Target, a DUF1255 family protein from Bacteroidota (residues unprefixed): MFKLRRYHGDRVQSLTYEQNGEAASVGIMSPGEYEFGAMEKETTTVCSGEIAVKVGNETEWKTYKKGETFVVPSHTNFKMKVTGMSTYFCKYGE

Starting antibody Fv (heavy chain H: and light chain L:, each numbered sequentially): VH: QVQLVQSGAEVKKPGASVKVSCKASGYTPTNYIDNWVRQAPGQGLEWMGEIHVLEEYIYYDEKFQGRVTMTRDTSISTAYMELSRLRSDDTAVYYCARGELSSGSSFDYWGQGTTVTVSS VL: DIQMTQSPSFLSASVGDRVTITCRASQSIRSFLAWYQQKPEKAPKRLIYKASTLASGVPSRFSGSGSGTEFTLTISSLQPEDFATYYCQQVTYLGTTFGQGTKLEIK

A model of the two together, with the target as the first chain:
């Protein structure tokens, strides 16, 4: 079973699923700037394109390319910005 | 102080729609989730759906998909739940509830409830 | 859908008793569980979140434990005001579900 999630007027969409007791998502982002919140730690790998990220109170964008991974701590807001279509894989939890 | 104040009781006929409002006050919102839960007489709590304000994300429980519409007017801190094609088994108390991301999305504040009665 | 099953459905106990209510999930929800108290004709009130964290303003006689699929709510010394129905709730990325409730009656 997987769950379709539609964010920010469908400009970001993901399929969330559970495997071996762990939750994960695969997602697609259209060009834009978006805010999200992490309930638990999120470990995200860029699958295609590039994603710029600001975690929490950071003031500078950090850009991640295909194969690169970034972490958002639990209970932390973050921003993502993309200039082209980008895809990602996200794991939840430790 | 945080308060969620809901609109008043409604009496509806089968086939009609109902729209319940939930006005939030005493809180400067950043990361909150609007939830709707109902409780039929003598029954347990039944989650209906949620709106994530920050993520601009809406999700409805499968049971209500196609009949429920949840909206929010952020300018007046008010959430709405509309349930269409009402049946007698939609008779229930309808609650709005606030979730915070930092608390694991559990519901820290609840509205007082709105009784919706559907009868022929 | 993650099913939440509470036990017992009804419980009768005396003031001062230690009371335990169990909630089981149909699959692991790790620690994403909350407990609520509901008195007649009132909205539910959150007691515990993240399985074991006591909500603000809740008496210390309430405690929660468990992880994965089995969780407990404990009232260490039952008081007359604890007459209510208790619900567990799971909140995971796959949705949210309440248990069916446990009605606690004071003898």
């Amino acid at each position: 079973m997987f769950k379709l999630r539609r964010y920010h007027g469908d400009r970001v969409q993901s399929l969330t699923y559970e495997q071996n007791g762990e939750a994960a998502s695969v997602g697609i982002m259209s060009p834009g700037e978006y805010e999200f919140g992490a309930m638990e730690k999120e470990t995200t790998t860029v699958c295609s394109g590039e994603i710029a990220v600001k975690v929490g109170n950071e003031t500078e964008w950090k850009t991640y390319k295909k194969g690169e991974t970034f972490v958002v701590p639990s209970h932390t807001n973050f921003k993502m910005k993309v200039t082209g279509m980008s895809t990602y894989f996200c794991k939840y939890g430790e | 102080q945080v308060q969620l104040v809901q609109s008043g009781a409604e009496v509806k006929k089968p086939g009609a729609s109902v729209k319940v409002s939930c006005k939030a006050s005493g809180y400067t919102p950043t990361n909150y989730i609007d939830n709707w839960v109902r409780q039929a007489p003598g029954q347990g709590l039944e989650w209906m759906g949620e709106i994530h304000v920050l993520e601009e994300y809406i999700y409805y429980d499968e049971k209500f998909q196609g009949r429920v519409t949840m909206t929010r007017d952020t300018s007046i801190s008010t959430a709405y739940m509309e349930l269409s094609r009402l049946r007698s088994d939609d008779t229930a108390v309808y609650y709005c509830a606030r979730g915070e991301l930092s608390s694991g999305s559990s519901f820290d504040y609840w509205g007082q409830g709105t009784t919706v009665t559907v009868s022929s | 859908d993650i099913q939440m099953t509470q036990s017992p459905s009804f419980l009768s106990a005396s003031v001062g008793d230690r009371v335990t209510i169990t909630c089981r999930a149909s699959q692991s929800i790790r620690s994403f569980l909350a407990w609520y108290q509901q008195k007649p004709e009132k909205a539910p009130k959150r007691l515990i979140y993240k399985a074991s964290t006591l909500a603000s303003g809740v008496p210390s006689r309430f405690s929660g434990s468990g992880s994965g699929t089995e969780f407990t709510l404990t009232i260490s010394s039952l008081q007359p005001e604890d007459f209510a129905t208790y619900y567990c709730q799971q909140v995971t990325y796959l949705g949210t579900t309440f248990g069916q409730g446990t009605k606690l009656e004071i003898k």

All structures and binding effects here are computed predictions, not measurements.

## Mutant 1

Problem: L:Ser28 grazes target Glu18. What does L:p.Ser28Thr do?

Solution: It is predicted to be neutral, so the starting design remains the reference. Threonine only brushes Glu18 and Gly21, probably too lightly to matter.

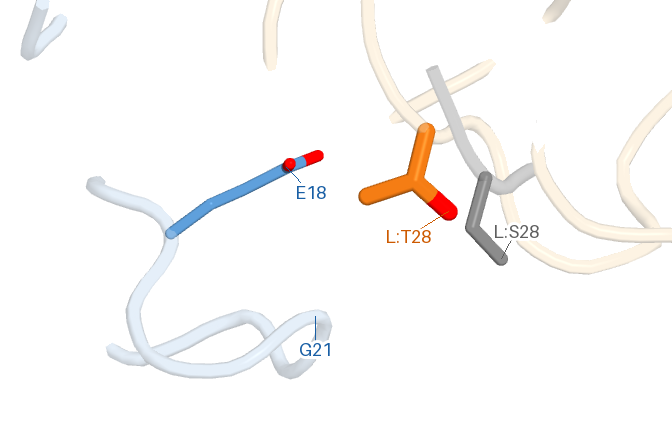
L:p.Ser28Thr near Glu18 and Gly21, with the old side chain gray, the new orange and target residues blue. These views use one predicted model apiece and draw its polar contacts as dashes; the discussion ignores those that don't recur across predictions.

## Mutant 2

Problem: L:Arg30 forms a salt bridge with Glu40. How does L:p.Arg30Asn fare?

Solution: The prediction is deleterious. No reliable pose emerges, perhaps because Glu40 loses its positive partner.

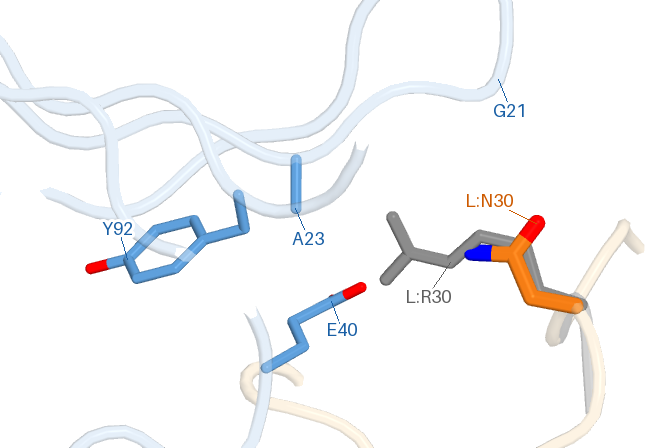
L:p.Arg30Asn overlaid on the reference pose, near Glu40.

## Mutant 3

Problem: H:Leu54 rests against Glu35, Phe36 and Asn77, while H:Glu56 pairs backbones with His8. What follows from H:p.Leu54Lys/H:p.Glu56Leu?

Solution: The pair is predicted to be strongly deleterious. The binder cannot be placed reliably; putting charge into a packed site or removing the acid could be responsible.

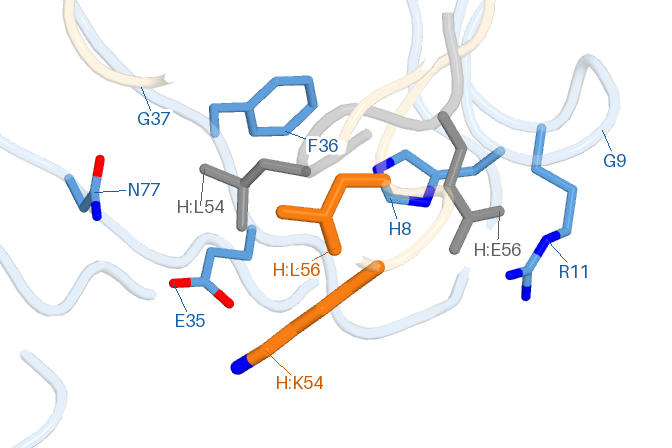
H:p.Leu54Lys/H:p.Glu56Leu with His8, Glu35, Phe36 and Asn77.

## Mutant 4

Problem: H:Leu54 lies against Phe36 and its neighbours; L:Tyr93 contacts Arg5, Ala23, Met39 and Tyr92. What about H:p.Leu54Gly/L:p.Tyr93Phe?

Solution: A strongly deleterious effect is predicted, with an uncertain pose. Losing leucine's bulk, tyrosine's hydroxyl or both may explain it.

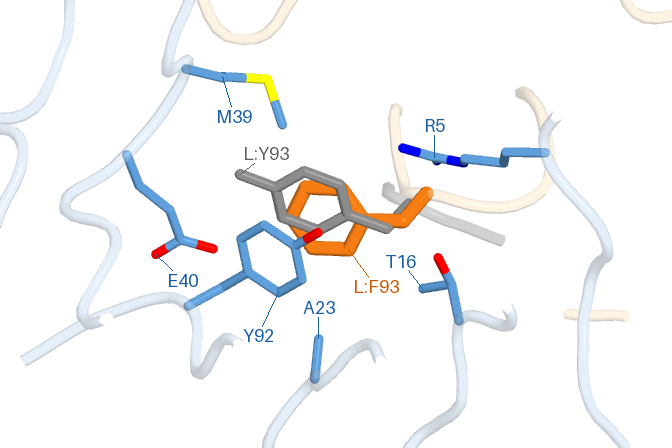
L:p.Tyr93Phe overlaid on the reference pose, near Arg5, Met39 and Tyr92.

## Mutant 5

Problem: H:Glu56 touches His8, and their backbones hydrogen-bond. What does H:p.Glu56His change?

Solution: It is predicted to be deleterious. Both contacts survive, though H:Leu101 leaves Gly37. The lost negative charge may matter, but the contacts offer no clear explanation.

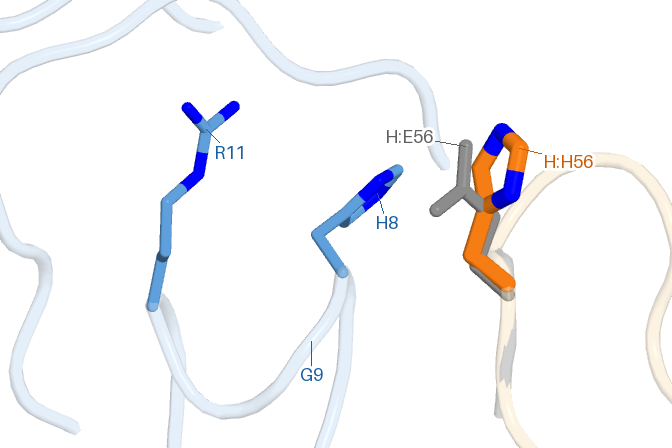
H:p.Glu56His beside His8, Gly9 and Arg11.

## Mutant 6

Problem: L:Phe32 lies against Met39 and Glu40. How does L:p.Phe32Arg fare?

Solution: Predicted to be strongly beneficial, it becomes the reference. Arginine forms salt bridges with Glu18 and Glu40 and hydrogen-bonds to the Gly21 backbone, while L:Arg30 gives up Glu40. A cation reaching two carboxylates probably suits this acidic patch better than a nonpolar ring.

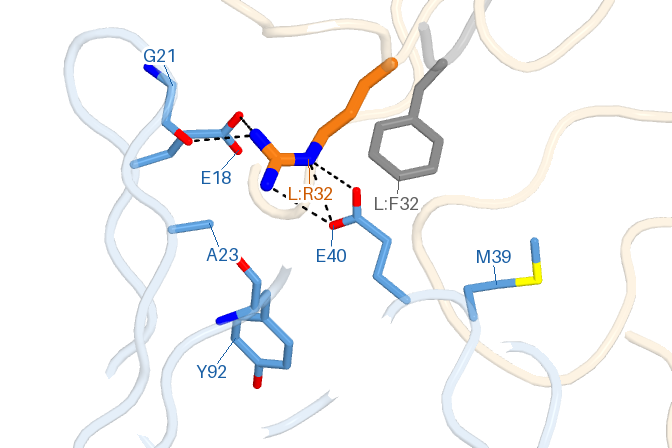
L:p.Phe32Arg among Glu18, Gly21, Met39 and Glu40.

## Mutant 7

Problem: H:Leu54 now contacts Glu35, and L:Thr92 hydrogen-bonds to Glu18. What comes of H:p.Leu54Lys/L:p.Thr92Gln?

Solution: The prediction is strongly deleterious, without a dependable pose. Lysine is a suspect, having also appeared in mutant 3, but neither mutation is tested alone.

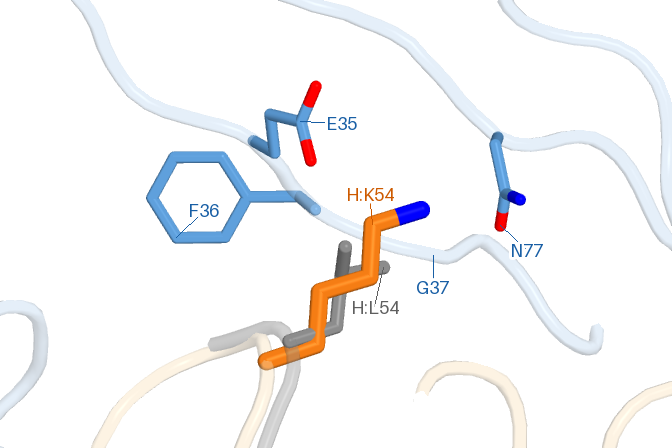
H:p.Leu54Lys overlaid on the reference pose, near Glu35, Phe36 and Asn77.

## Mutant 8

Problem: L:Arg32 bridges Glu18 and Glu40, while L:Gly95 skims Lys3 and Arg5. What does L:p.Arg32Asn/L:p.Gly95Tyr do?

Solution: It is predicted to be strongly deleterious. Asparagine hardly reaches Glu40, and tyrosine only brushes Met1 and Lys3. Losing the double salt bridge plausibly contributes, even though L:Arg30 regains Glu40.

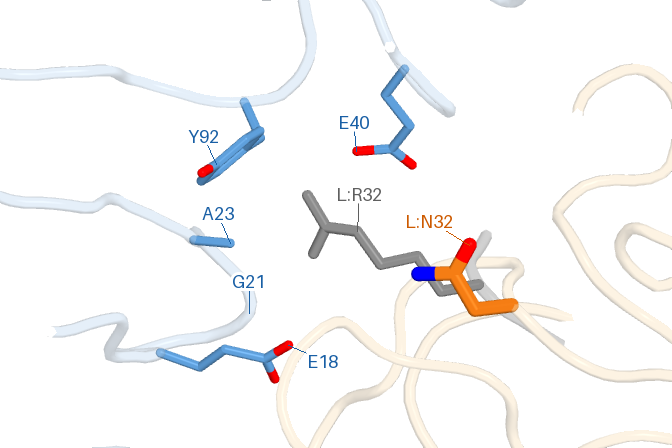
L:p.Arg32Asn near Glu18, Gly21 and Glu40.

## Mutant 9

Problem: L:Arg32 holds both glutamates, and L:Leu94 contacts Met1, Phe2, Lys3, Thr16 and Glu18. How about L:p.Arg32Phe/L:p.Leu94His?

Solution: A strongly deleterious effect is predicted. Phenylalanine returns to Met39 and Glu40, and histidine just grazes Lys3 and Glu18. Reversing mutant 6 probably costs much; histidine's share is unknown.

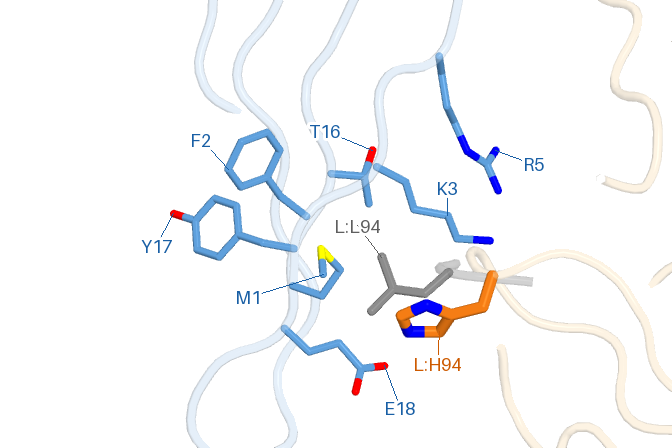
L:p.Leu94His near Lys3, Thr16 and Glu18.

## Mutant 10

Problem: H:Ser105 sits against Met39. What is the effect of H:p.Ser105Gly?

Solution: The prediction is neutral. Glycine keeps only a glancing contact, and H:Ser102 shifts from Gly37 and Met39 to His75, suggesting an adaptable CDR-H3 loop.

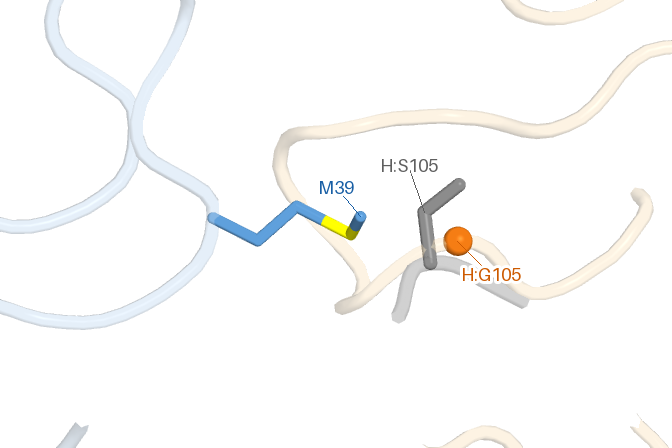
H:p.Ser105Gly beside Met39.

## Mutant 11

Problem: Neither H:His52 nor H:Asp108 touches the target consistently. What follows from H:p.His52Arg/H:p.Asp108Gln?

Solution: The pair is predicted to be beneficial, and both mutations join the reference. Their own contacts do not explain this: arginine approaches the like-charged Arg5, and glutamine finds no steady partner. The gain may be indirect, as H:Thr30 and H:Leu54 engage Asn77 and H:Leu101 regains Gly37.

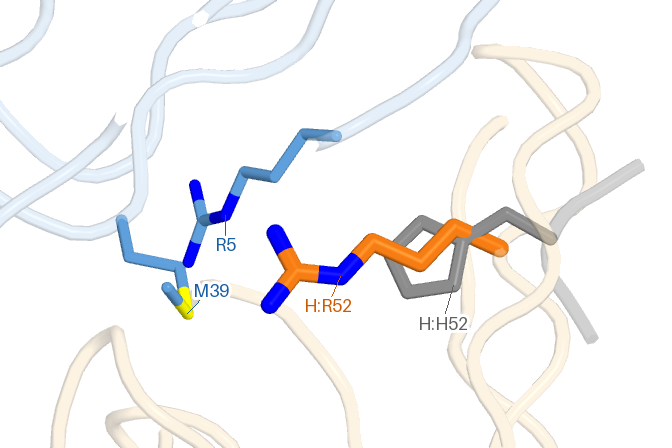
H:p.His52Arg near Arg5 and Met39.

## Mutant 12

Problem: H:Tyr57 leans on Arg5 and Tyr7; L:Tyr93 engages Arg5, Glu18, Ala23, Met39, Glu40 and Tyr92. How does H:p.Tyr57Glu/L:p.Tyr93Gly fare?

Solution: It is predicted to be strongly deleterious. Glutamate keeps Tyr7 and forms a salt bridge with Arg5, but glycine merely skims Arg5 and Met39. Emptying the space that L:Tyr93 filled is a likely cause, though not isolated.

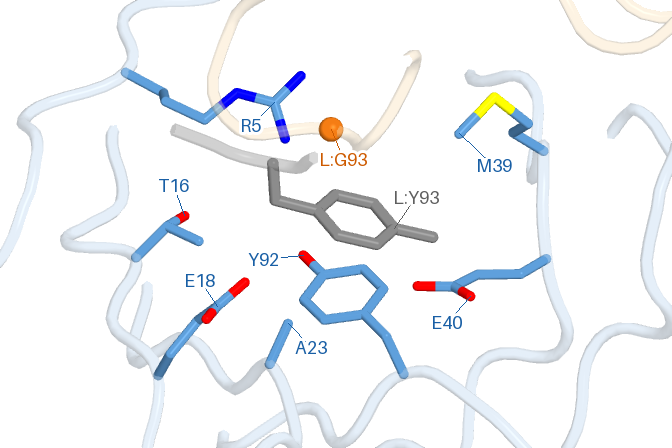
L:p.Tyr93Gly among Arg5, Met39, Glu40 and Tyr92.

## Mutant 13

Problem: H:Glu56 still touches His8 and bonds to its backbone. What does H:p.Glu56Asp do?

Solution: A neutral effect is predicted. Aspartate preserves both contacts and the charge, so the extra length seems unnecessary.

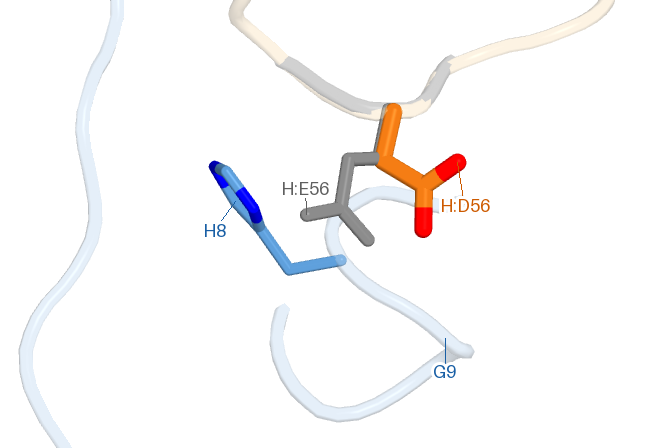
H:p.Glu56Asp beside His8 and Gly9.

## Mutant 14

Problem: H:Asn31 lightly contacts Phe36, Gly37 and Asn77. What comes of H:p.Asn31Leu?

Solution: The mutation is predicted to be neutral. Leucine settles against Gly37 while H:Leu54 loses Asn77, among other shifts; gains and losses may cancel.

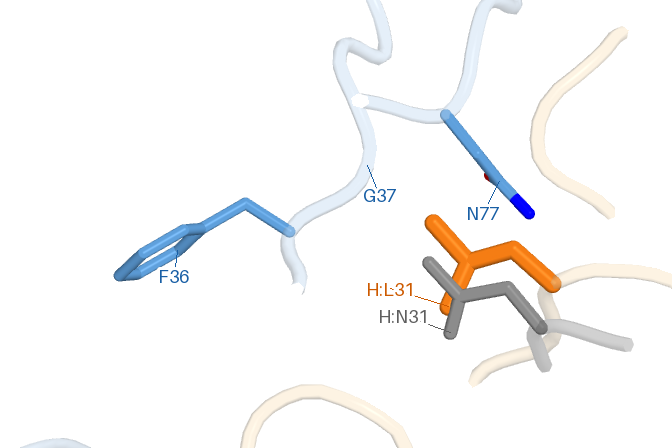
H:p.Asn31Leu near Phe36, Gly37 and Asn77.

## Mutant 15

Problem: L:Tyr93 nestles among Arg5, Ala23, Met39 and Tyr92 and hydrogen-bonds to Glu40. How about L:p.Tyr93Arg?

Solution: The prediction is neutral. Arginine contacts Thr16, Glu18 and Tyr92 and forms a salt bridge with Glu40, a gain perhaps offset by repulsion from Arg5.

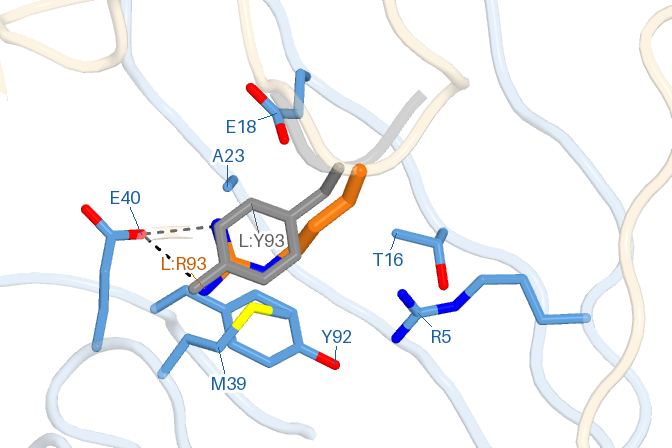
L:p.Tyr93Arg among Arg5, Glu18, Glu40 and Tyr92.

## Mutant 16

Problem: H:Tyr57 rests on Arg5 and Tyr7, and H:Ser105 on Met39. What does H:p.Tyr57Phe/H:p.Ser105Gly do?

Solution: Predicted to be beneficial, this mutant becomes the reference. Phenylalanine keeps both partners, while glycine scarcely reaches Met39. Glycine alone is neutral in mutant 10, hinting that the less polar ring helps, but the backgrounds differ and the mutations may cooperate.

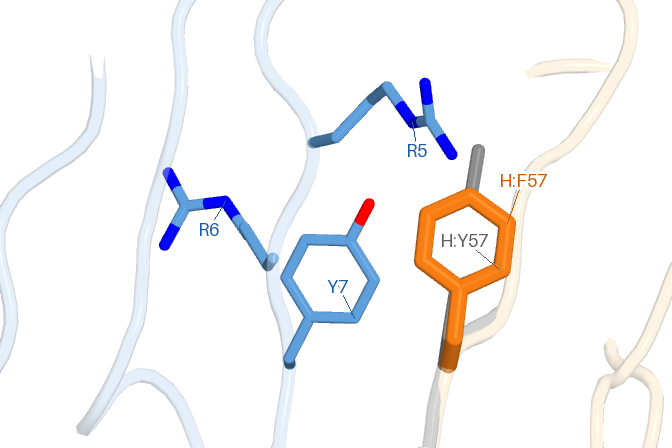
H:p.Tyr57Phe beside Arg5, Arg6 and Tyr7.

## The resulting design

Mutant 16 is the overall best, predicted to bind far better than the start. It carries H:p.His52Arg/H:p.Tyr57Phe/H:p.Ser105Gly/H:p.Asp108Gln/L:p.Phe32Arg, and its interface is modelled with confidence.

Final sequence: VH: QVQLVQSGAEVKKPGASVKVSCKASGYTPTNYIDNWVRQAPGQGLEWMGEIRVLEEFIYYDEKFQGRVTMTRDTSISTAYMELSRLRSDDTAVYYCARGELSSGGSFQYWGQGTTVTVSS VL: DIQMTQSPSFLSASVGDRVTITCRASQSIRSRLAWYQQKPEKAPKRLIYKASTLASGVPSRFSGSGSGTEFTLTISSLQPEDFATYYCQQVTYLGTTFGQGTKLEIK

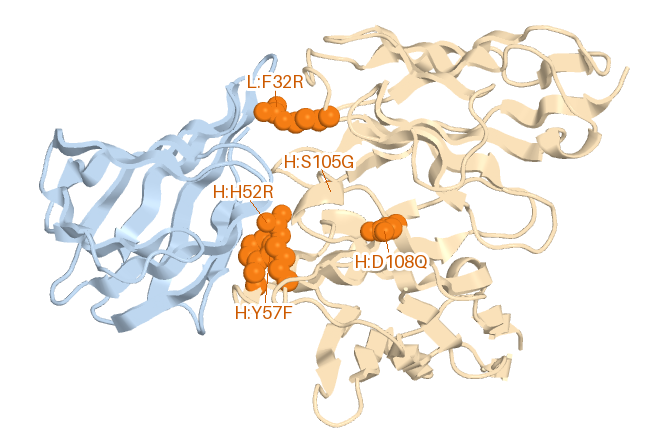
The final complex, with the target pale blue, the binder pale orange and side chains differing from the start as orange spheres.

## What does this target want?

Above all, the predictions favor arginine at L:32, pairing with target Glu18 and Glu40. Nearby, they favor keeping L:Arg30, which ends up bridging to Glu22, and a large side chain with a polar tip, tyrosine or arginine, at L:93. L:Thr92 and L:Leu94 add packing around Glu18.

In the heavy chain, they favor leucine at H:54 against Glu35, Phe36 and Asn77, an acid at H:56 beside His8, and an aromatic ring at H:57 over Arg5 and Tyr7. H:Glu55 supplies hydrogen bonds to His8 and Gly37, and H:Leu101 covers Gly37, Ala38 and His75. H:Arg52 and H:Gln108 are supported only as a pair.

The predictions argue against removing the positive charge at L:30 or L:32 and against histidine at H:56. Lysine or glycine at H:54 and glycine at L:93 also look unfavorable, although that evidence comes only from double mutants.